The target was an RloB domain-containing protein from Hyphomicrobiales.

Target sequence: MRPPYPRVLIVCEGAKTEVSYFEEIRQKSRIPSVNVRVIHSPLGQEPKQIIEGAEQEFGKTKAFEKVYAVFDRDAHLTYANAIVMAEARDNRFKNDEKRLVGFKAIVSVPSFEFWLLLHFADIKAALHRNAALQELKKYLPEYRKGMKGIFQCTEANLEIAIERAKALKATSFRLPGNDAYTDVHELVISLRNLKK

Starting nanobody, numbered sequentially along the chain: QVQLQESGGGLVQAGGSLRLSCAASGSTSSIDAMGWYRQAPGKEREFVAAIARDGTTGYADSVKGRFTISRDNAKNTVYLQMNSLKPEDTAVYYCAVRTRTDPDKRYWGQGTQVTVSS

Modelled complex:
Amino acid sequence: MRPPYPRVLIVCEGAKTEVSYFEEIRQKSRIPSVNVRVIHSPLGQEPKQIIEGAEQEFGKTKAFEKVYAVFDRDAHLTYANAIVMAEARDNRFKNDEKRLVGFKAIVSVPSFEFWLLLHFADIKAALHRNAALQELKKYLPEYRKGMKGIFQCTEANLEIAIERAKALKATSFRLPGNDAYTDVHELVISLRNLKK
Amino acid sequence: QVQLQESGGGLVQAGGSLRLSCAASGSTSSIDAMGWYRQAPGKEREFVAAIARDGTTGYADSVKGRFTISRDNAKNTVYLQMNSLKPEDTAVYYCAVRTRTDPDKRYWGQGTQVTVSS
């Protein structure tokens, strides 16, 4: 029987990059796969479909206490709806142990690569998705979607990335039109603290 | 959606203090940052201060050391303590929030007048 800490479901937009990243964190933290399950969205890649797929996957066992839907803003039409859908589900239903289930959207603007870029550069301005990717490749020339070992490549700079992501929430506020944003640090912190 | 109600503006002598408040209501769960802008006559609206849900703050250089922003997350209320006020601080002060759903946009209050007499 496993130690009593929360069971977490992470449902990602992409089958490659995000899944590999969070699975690597799980493995390096030596968290059993029964406690943290990382999958790509079973119903599609639109943000609304990611929320619906996360709820469907939760419903199969009802074992999880925390559900995270991970997606990018990019140009997706259902982005705003998906955030509202997640908020409507957060602490609204119970799992198989009668505990309230946390249901969170973990989003990045423009994309997950922006979170990775914060490990190497203090970016405070909005970036288009292509610009974020191009900037990231200056620091990780071999980077491609689905690349293994992304957490290992970025881990040494994790603390500064977290601080940059936190600071960005206040500093990006200064300029209407600046949409630079990521929640990924909150999920990484949650996983890091899971056994505590 | 989100509705903002400012209060605390008024007339004050140079060197004095005021405290602005802004309460957010409606769909507040997605609010990720709150803050203040100001607009003096004939000038563009400018950033004053912001505070994120986790307490991280940012200030414009012109107010650093004189203004303090704080928030009460339970009440979805942001406060701006303005000390050592100068005539140059005279402006309409606007409360603003950013939401996770529209991070490039700001939802604005109607503004409160602050007038600093010399």
């Amino acid at each position: 029987m496993r130690p009593p800490y929360p069971r977490v479901l992470i449902v990602c937009e992409g089958a490659k990059t995000e899944v590999s990243y969070f699975e690597e964190i799980r493995q390096k933290s030596r968290i059993p796969s029964v406690n943290v399950r990382v999958i790509h969205s079973p119903l599609g890649q639109e943000p609304k479909q990611i929320i619906e797929g996360a709820e469907q996957e939760f419903g199969k066992t009802k074992a999880f206490e925390k559900v995270y839907a991970v997606f990018d803003r990019d140009a997706h039409l259902t982005y705003a709806n998906a955030i509202v859908m997640a908020e409507a589900r957060d602490n609204r239903f119970k799992n198989d142990e009668k505990r309230l289930v946390g249901f969170k959207a973990i989003v990045s603007v423009p994309s997950f690569e922006f979170w990775l870029l914060l490990h190497f550069a203090d970016i405070k301005a909005a970036l288009h998705r292509n610009a974020a990717l191009q900037e990231l490749k200056k620091y990780l020339p071999e980077y491609r979607k689905g690349m293994k070992g992304i957490f290992q490549c970025t881990e040494a700079n994790l603390e500064i990335a977290i601080e940059r992501a936190k600071a960005l929430k206040a500093t990006s506020f200064r300029l209407p039109g600046n949409d630079a944003y990521t929640d990924v640090h909150e999920l990484v912190i949650s996983l890091r603290n899971l056994k505590k | 959606q989100v509705q903002l109600q400012e209060s605390g503006g008024g007339l004050v002598q140079a060197g004095g203090s005021l405290r602005l408040s802004c309460a957010a209501s409606g769909s507040t769960s997605s609010i990720d940052a709150m803050g203040w802008y100001r607009q003096a006559p004939g000038k563009e609206r400018e950033f004053v201060a912001a505070i994120a849900r986790d307490g991280t703050t940012g200030y414009a250089d012109s107010v650093k050391g004189r203004f303090t922003i704080s928030r009460d997350n339970a009440k979805n209320t942001v406060y701006l303590q303005m000390n050592s006020l100068k005539p140059e601080d005279t402006a309409v002060y606007y409360c603003a929030v950013r939401t996770r759903t529209d991070p490039d946009k700001r939802y604005w209050g109607q503004g409160t007048q602050v007038t600093v007499s010399s």

All structures and binding effects here were predicted from modelled interfaces, not measured.

## Trial 1: position 101

With T to L at position 101, in the binder's CDR3, computed binding went up. T101 had rested against A80 and I83 on a target helix. Leucine kept those contacts and also reached V84, so a larger, nonpolar side chain probably suited this hydrophobic patch. Although the binder's R100 lost its hydrogen bond to target Y181, the variant replaced the starting design as the reference.

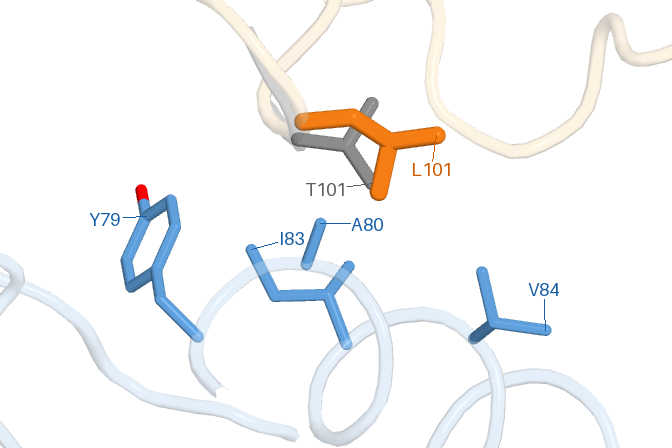
T to L at position 101 beside Y79, A80, I83 and V84, with the old side chain gray, the new one orange and target residues blue. In every panel, a dashed line is a polar contact in that particular model; the discussion ignores those that don't recur across predictions.

## Trial 2: positions 57, 103 and 106

T to A at position 57, P to E at 103 and R to N at 106 sent computed binding sharply down. The binder shifted pose. Position 57 lost its marginal contact with target A170, and position 103 left target R73 and D179. R106 had hydrogen-bonded to the backbone of target S172 and F173 and lain against F173 and P176, whereas the shorter asparagine held only F173. The substitutions, whose effects could not be separated, were dropped.

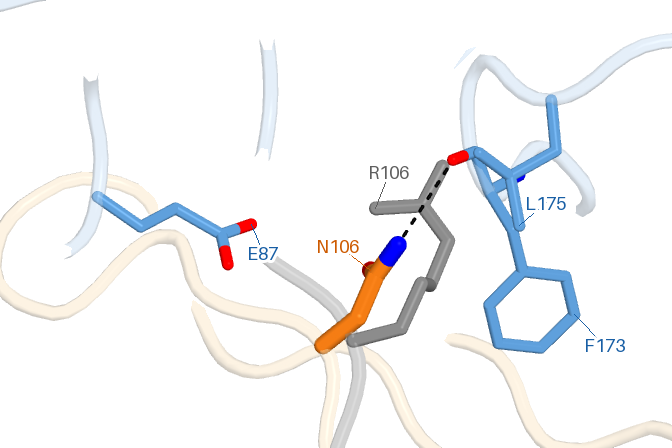
R to N at position 106 with target E87, F173 and L175, the old binder overlaid on the new pose.

## Trial 3: position 34

Computed binding went down with M to T at position 34, in CDR1. Both side chains only grazed target F173, so the contacts did not explain the loss. Methionine was retained.

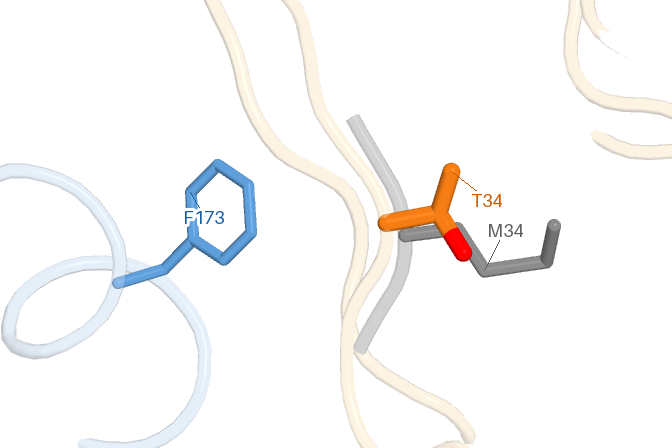
M to T at position 34 near target F173.

## Trial 4: positions 30 and 33

Pairing S to A at position 30 with A to F at 33 brought computed binding far down. Losing the serine removed a hydrogen bond to target E87. A33 had sat at the edge of target K169 and F173, but phenylalanine met I83 and V84 in a changed pose. The ring may have been too bulky for the original arrangement, though it was not tested alone. Neither substitution was kept.

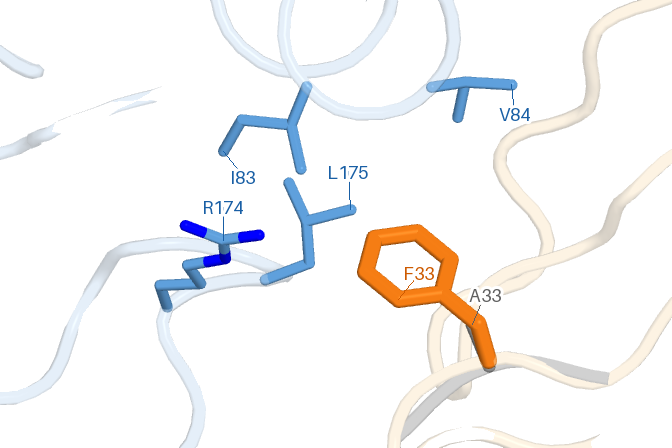
A to F at position 33 with target I83, V84, R174 and L175, the old binder overlaid on the new pose.

## Trial 5: positions 29 and 32

After S to Y at position 29 and D to Q at 32, computed binding went down steeply. Y29 lay against target V84 instead of hydrogen-bonding to E87. D32 had formed a salt bridge with target K169 and a hydrogen bond with Y181, while neutral glutamine merely leaned on K169. The binder's R98 also lost hold of K169. These polar losses plausibly outweighed the new packing, and the reference stood.

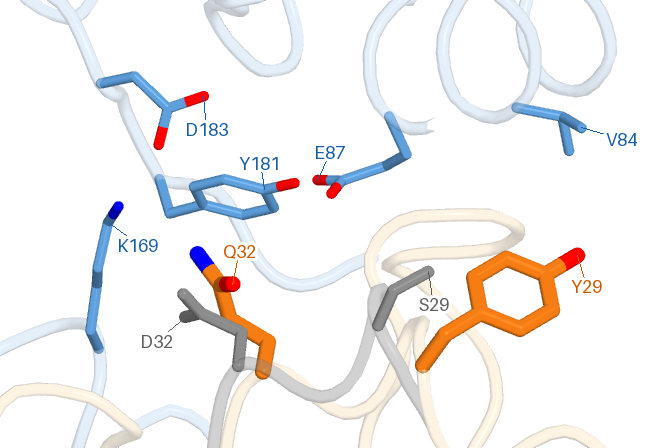
S to Y at position 29 and D to Q at 32, with target V84, E87, K169, Y181 and D183.

## Trial 6: positions 29, 33 and 100

This trial combined S to R at position 29, A to L at 33 and R to E at 100, and computed binding went a long way down. No reliable pose emerged, leaving the new contacts unknown. In the reference, R100 formed salt bridges with target E87 and D183, so glutamate there might have been repelled. The CDR1 substitutions could also have contributed, and all were discarded.

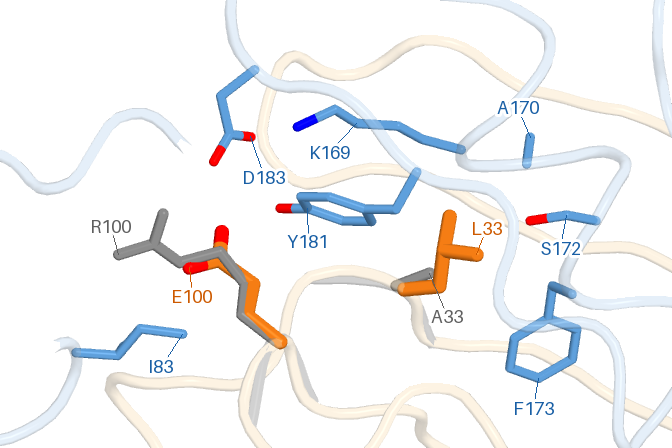
R to E at position 100 and A to L at 33, placed on the reference pose near target I83, F173, Y181 and D183.

## Trial 7: position 103

On its own, P to A at position 103 drove computed binding far down. Proline had packed against target R73 and D179, but alanine reached only D179, and the binder's D32 stopped packing on target Y181. The small side chain probably left this part of the site underfilled. Proline stayed.

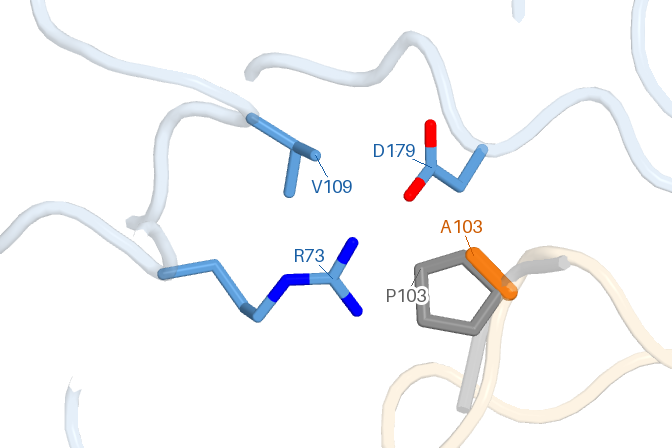
P to A at position 103 with target R73, V109 and D179.

## Trial 8: positions 29 and 58

Computed binding went sharply up with S to L at position 29 and G to D at 58. L29 traded a hydrogen bond to target E87 for packing against it. In CDR2, G58 had scarcely met target A170, whereas aspartate lay against A170 and T171 and formed a salt bridge with R174. The backbone of the binder's Y59 also gained a hydrogen bond to R174. This new CDR2 foothold was a plausible cause, although the pair was tested together. Both substitutions entered the reference.

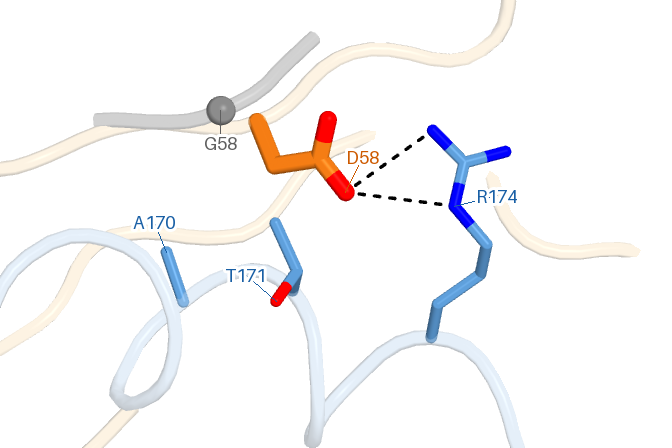
G to D at position 58 with target A170, T171 and R174.

## Trial 9: positions 98, 100 and 104

R to Q at position 98, R to L at 100 and D to F at 104 took computed binding far down. The variant could not be placed with confidence. It lacked the charged CDR3 side chains through which R98 had bonded to target K169 and S172, R100 to D183 and Y181, and D104 to R73. Removing so much of this polar network probably cost the loop its anchorage, and the variant was set aside.

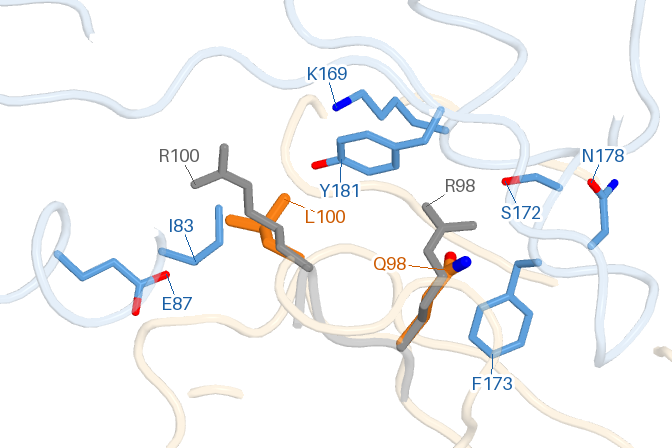
R to L at position 100 and R to Q at 98, placed on the reference pose near target I83, K169, S172, F173 and Y181.

## Trial 10: positions 30, 103 and 106

A large drop in computed binding followed S to F at position 30, P to G at 103 and R to E at 106. F30 exchanged a hydrogen bond to target E87 for packing on I83 and V84, while G103 made no lasting contact. E106 lost arginine's hydrogen bonds to the backbone of target S172, F173 and L175, as expected of a carboxylate, which cannot donate to carbonyl oxygens. Any of these could have mattered, and none was carried forward.

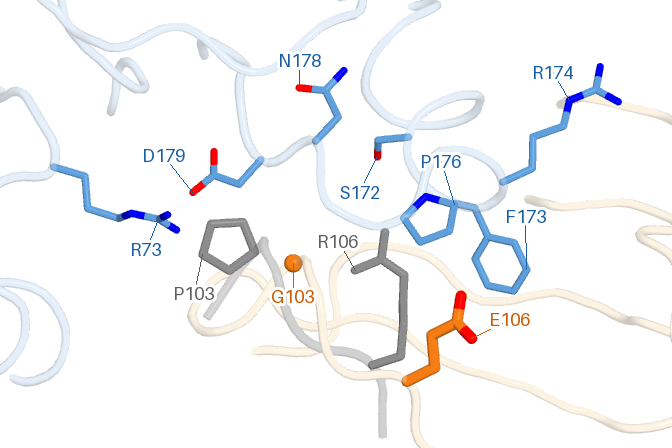
R to E at position 106 and P to G at 103, with target R73, S172, F173, P176 and D179.

## Trial 11: positions 54 and 106

With D to E at position 54 and R to E at 106, computed binding went down heavily. E54 gained a salt bridge with target K169 but approached the like-charged E186. E106 touched target P176 and bonded to the backbone of G177, abandoning S172, F173 and L175. The binder's D104 lost its backbone bond to G177 and neared the target's acidic D179. Disruption along this loop seemed a likely contributor, and the reference was unchanged.

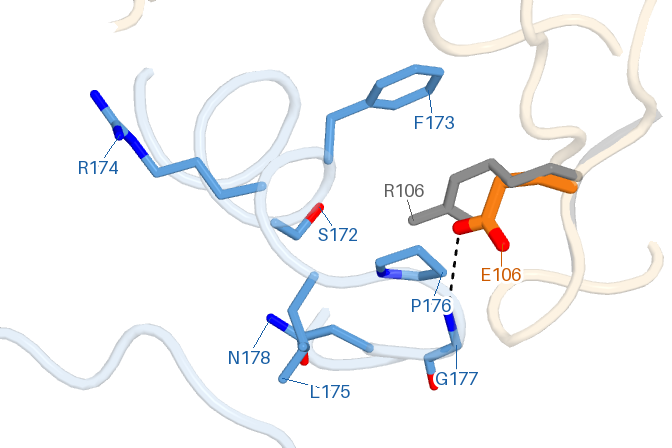
R to E at position 106 beside the target stretch from S172 to N178.

## Trial 12: positions 29, 103 and 104

L to S at position 29, P to Q at 103 and D to G at 104 moved computed binding up. The restored S29 regained its hydrogen bond to target E87. Where proline had only packed, Q103 hydrogen-bonded to target R73 and Y79 while lying against D179 and Y181. G104 gave up the salt bridge with R73 but preserved the backbone bond to target G177. Glutamine's long, polar side chain may have compensated, though no substitution was isolated. This variant became the reference.

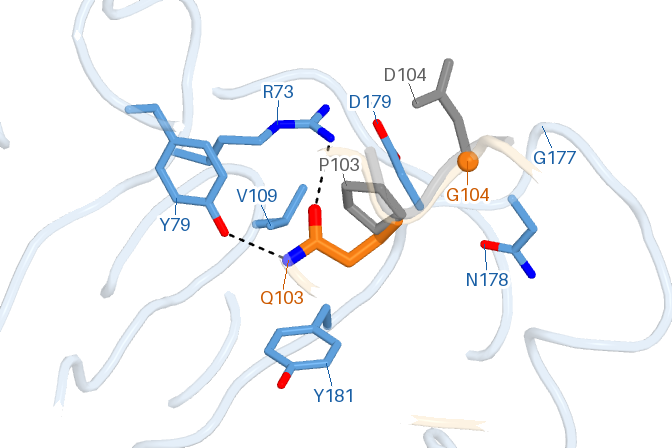
P to Q at position 103 and D to G at 104, with target R73, Y79, G177, D179 and Y181.

## Trial 13: position 58

D to H at position 58 left computed binding about level. Histidine still packed against target A170 and T171, with a hydrogen bond to R174 replacing the salt bridge. The binder's Y59 lost its backbone bond to R174 at no clear cost. Aspartate remained in the reference.

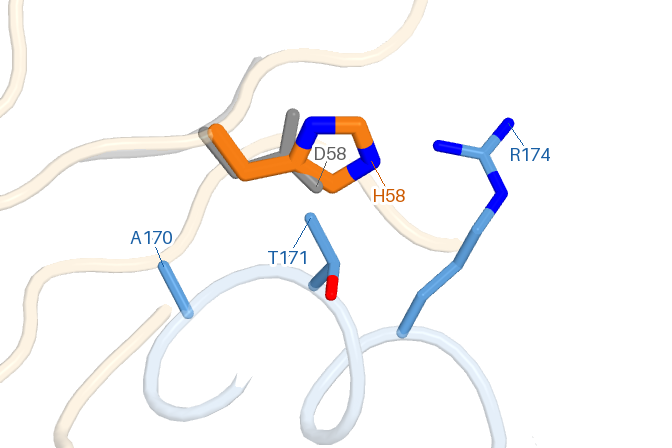
D to H at position 58 with target A170, T171 and R174.

## Trial 14: position 58

Computed binding held roughly steady with D to N at position 58. Asparagine, aspartate's neutral counterpart, kept the packing on target A170 and T171 and hydrogen-bonded to R174. Together with histidine, it suggested that packing and a polar contact sufficed without a negative charge. The reference kept D58.

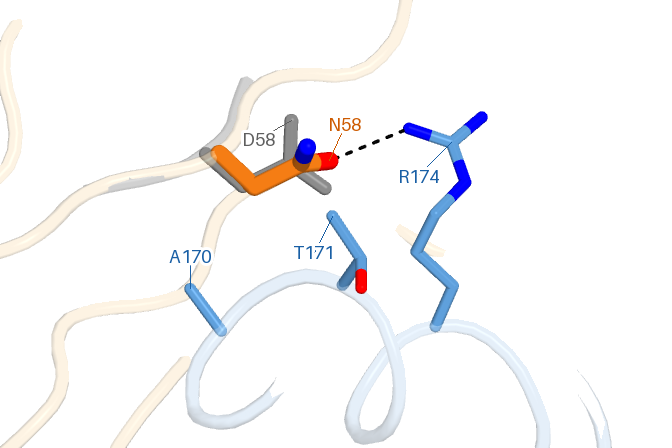
D to N at position 58 with target A170, T171 and R174.

## Trial 15: position 50

A to W at position 50, in CDR2, pushed computed binding far down. Alanine had sat against target F173, and tryptophan additionally reached K169 and A170. However, the binder's Y37, A52 and D58 lost packing on target P176, K169 and T171, respectively. The large ring probably crowded a close-fitting surface, and alanine was retained.

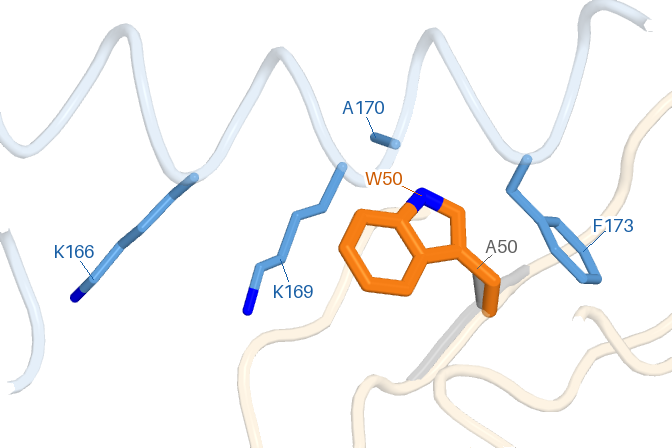
A to W at position 50 with target K166, K169, A170 and F173, the old binder overlaid on the new pose.

## The resulting design

The best design overall came from trial 12: QVQLQESGGGLVQAGGSLRLSCAASGSTSSIDAMGWYRQAPGKEREFVAAIARDGTTDYADSVKGRFTISRDNAKNTVYLQMNSLKPEDTAVYYCAVRTRLDQGKRYWGQGTQVTVSS

It carried G to D at position 58, T to L at 101, P to Q at 103 and D to G at 104. Its computed binding was far above that of the start, and its interface was predicted with confidence.

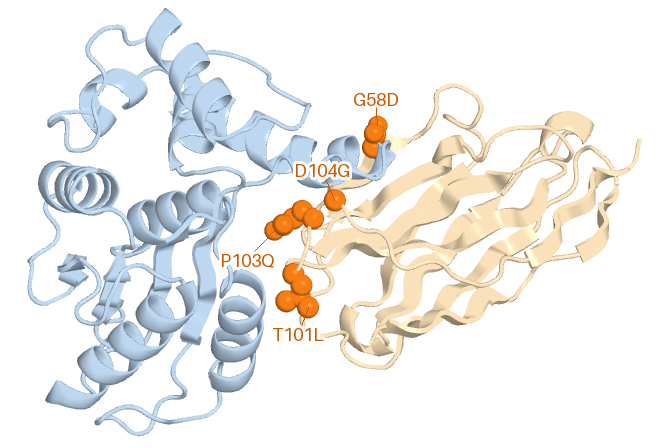
The whole final complex, with the target pale blue, the binder pale orange and side chains differing from the start as orange spheres.

## What the predictions favor

The modelled interface centered on target F173, surrounded by the binder's A33, Y37, F47, A50, A96, R98 and R106. Here the predictions favored a small side chain at binder position 50, and probably at 33. They also supported keeping arginine at 98, 100 and 106 to bond with the target's backbone and, from 100, with D183, although these were only ever replaced in combination.

Elsewhere on the binder, they favored leucine at 101 against target A80 and I83, and a polar side chain at 58 (D, N or H) that covered target A170 and T171 and bonded to R174. Position 103 did best with a side chain reaching target R73, as glutamine did alongside G104, whose backbone held target G177.

The predictions argued against tryptophan at binder position 50, alanine at 103 and threonine at 34. Less directly, they discouraged acidic residues at 100 or 106 and replacing S30 or D32. Extra contacts at one position were no guarantee of better computed binding when neighboring residues lost theirs.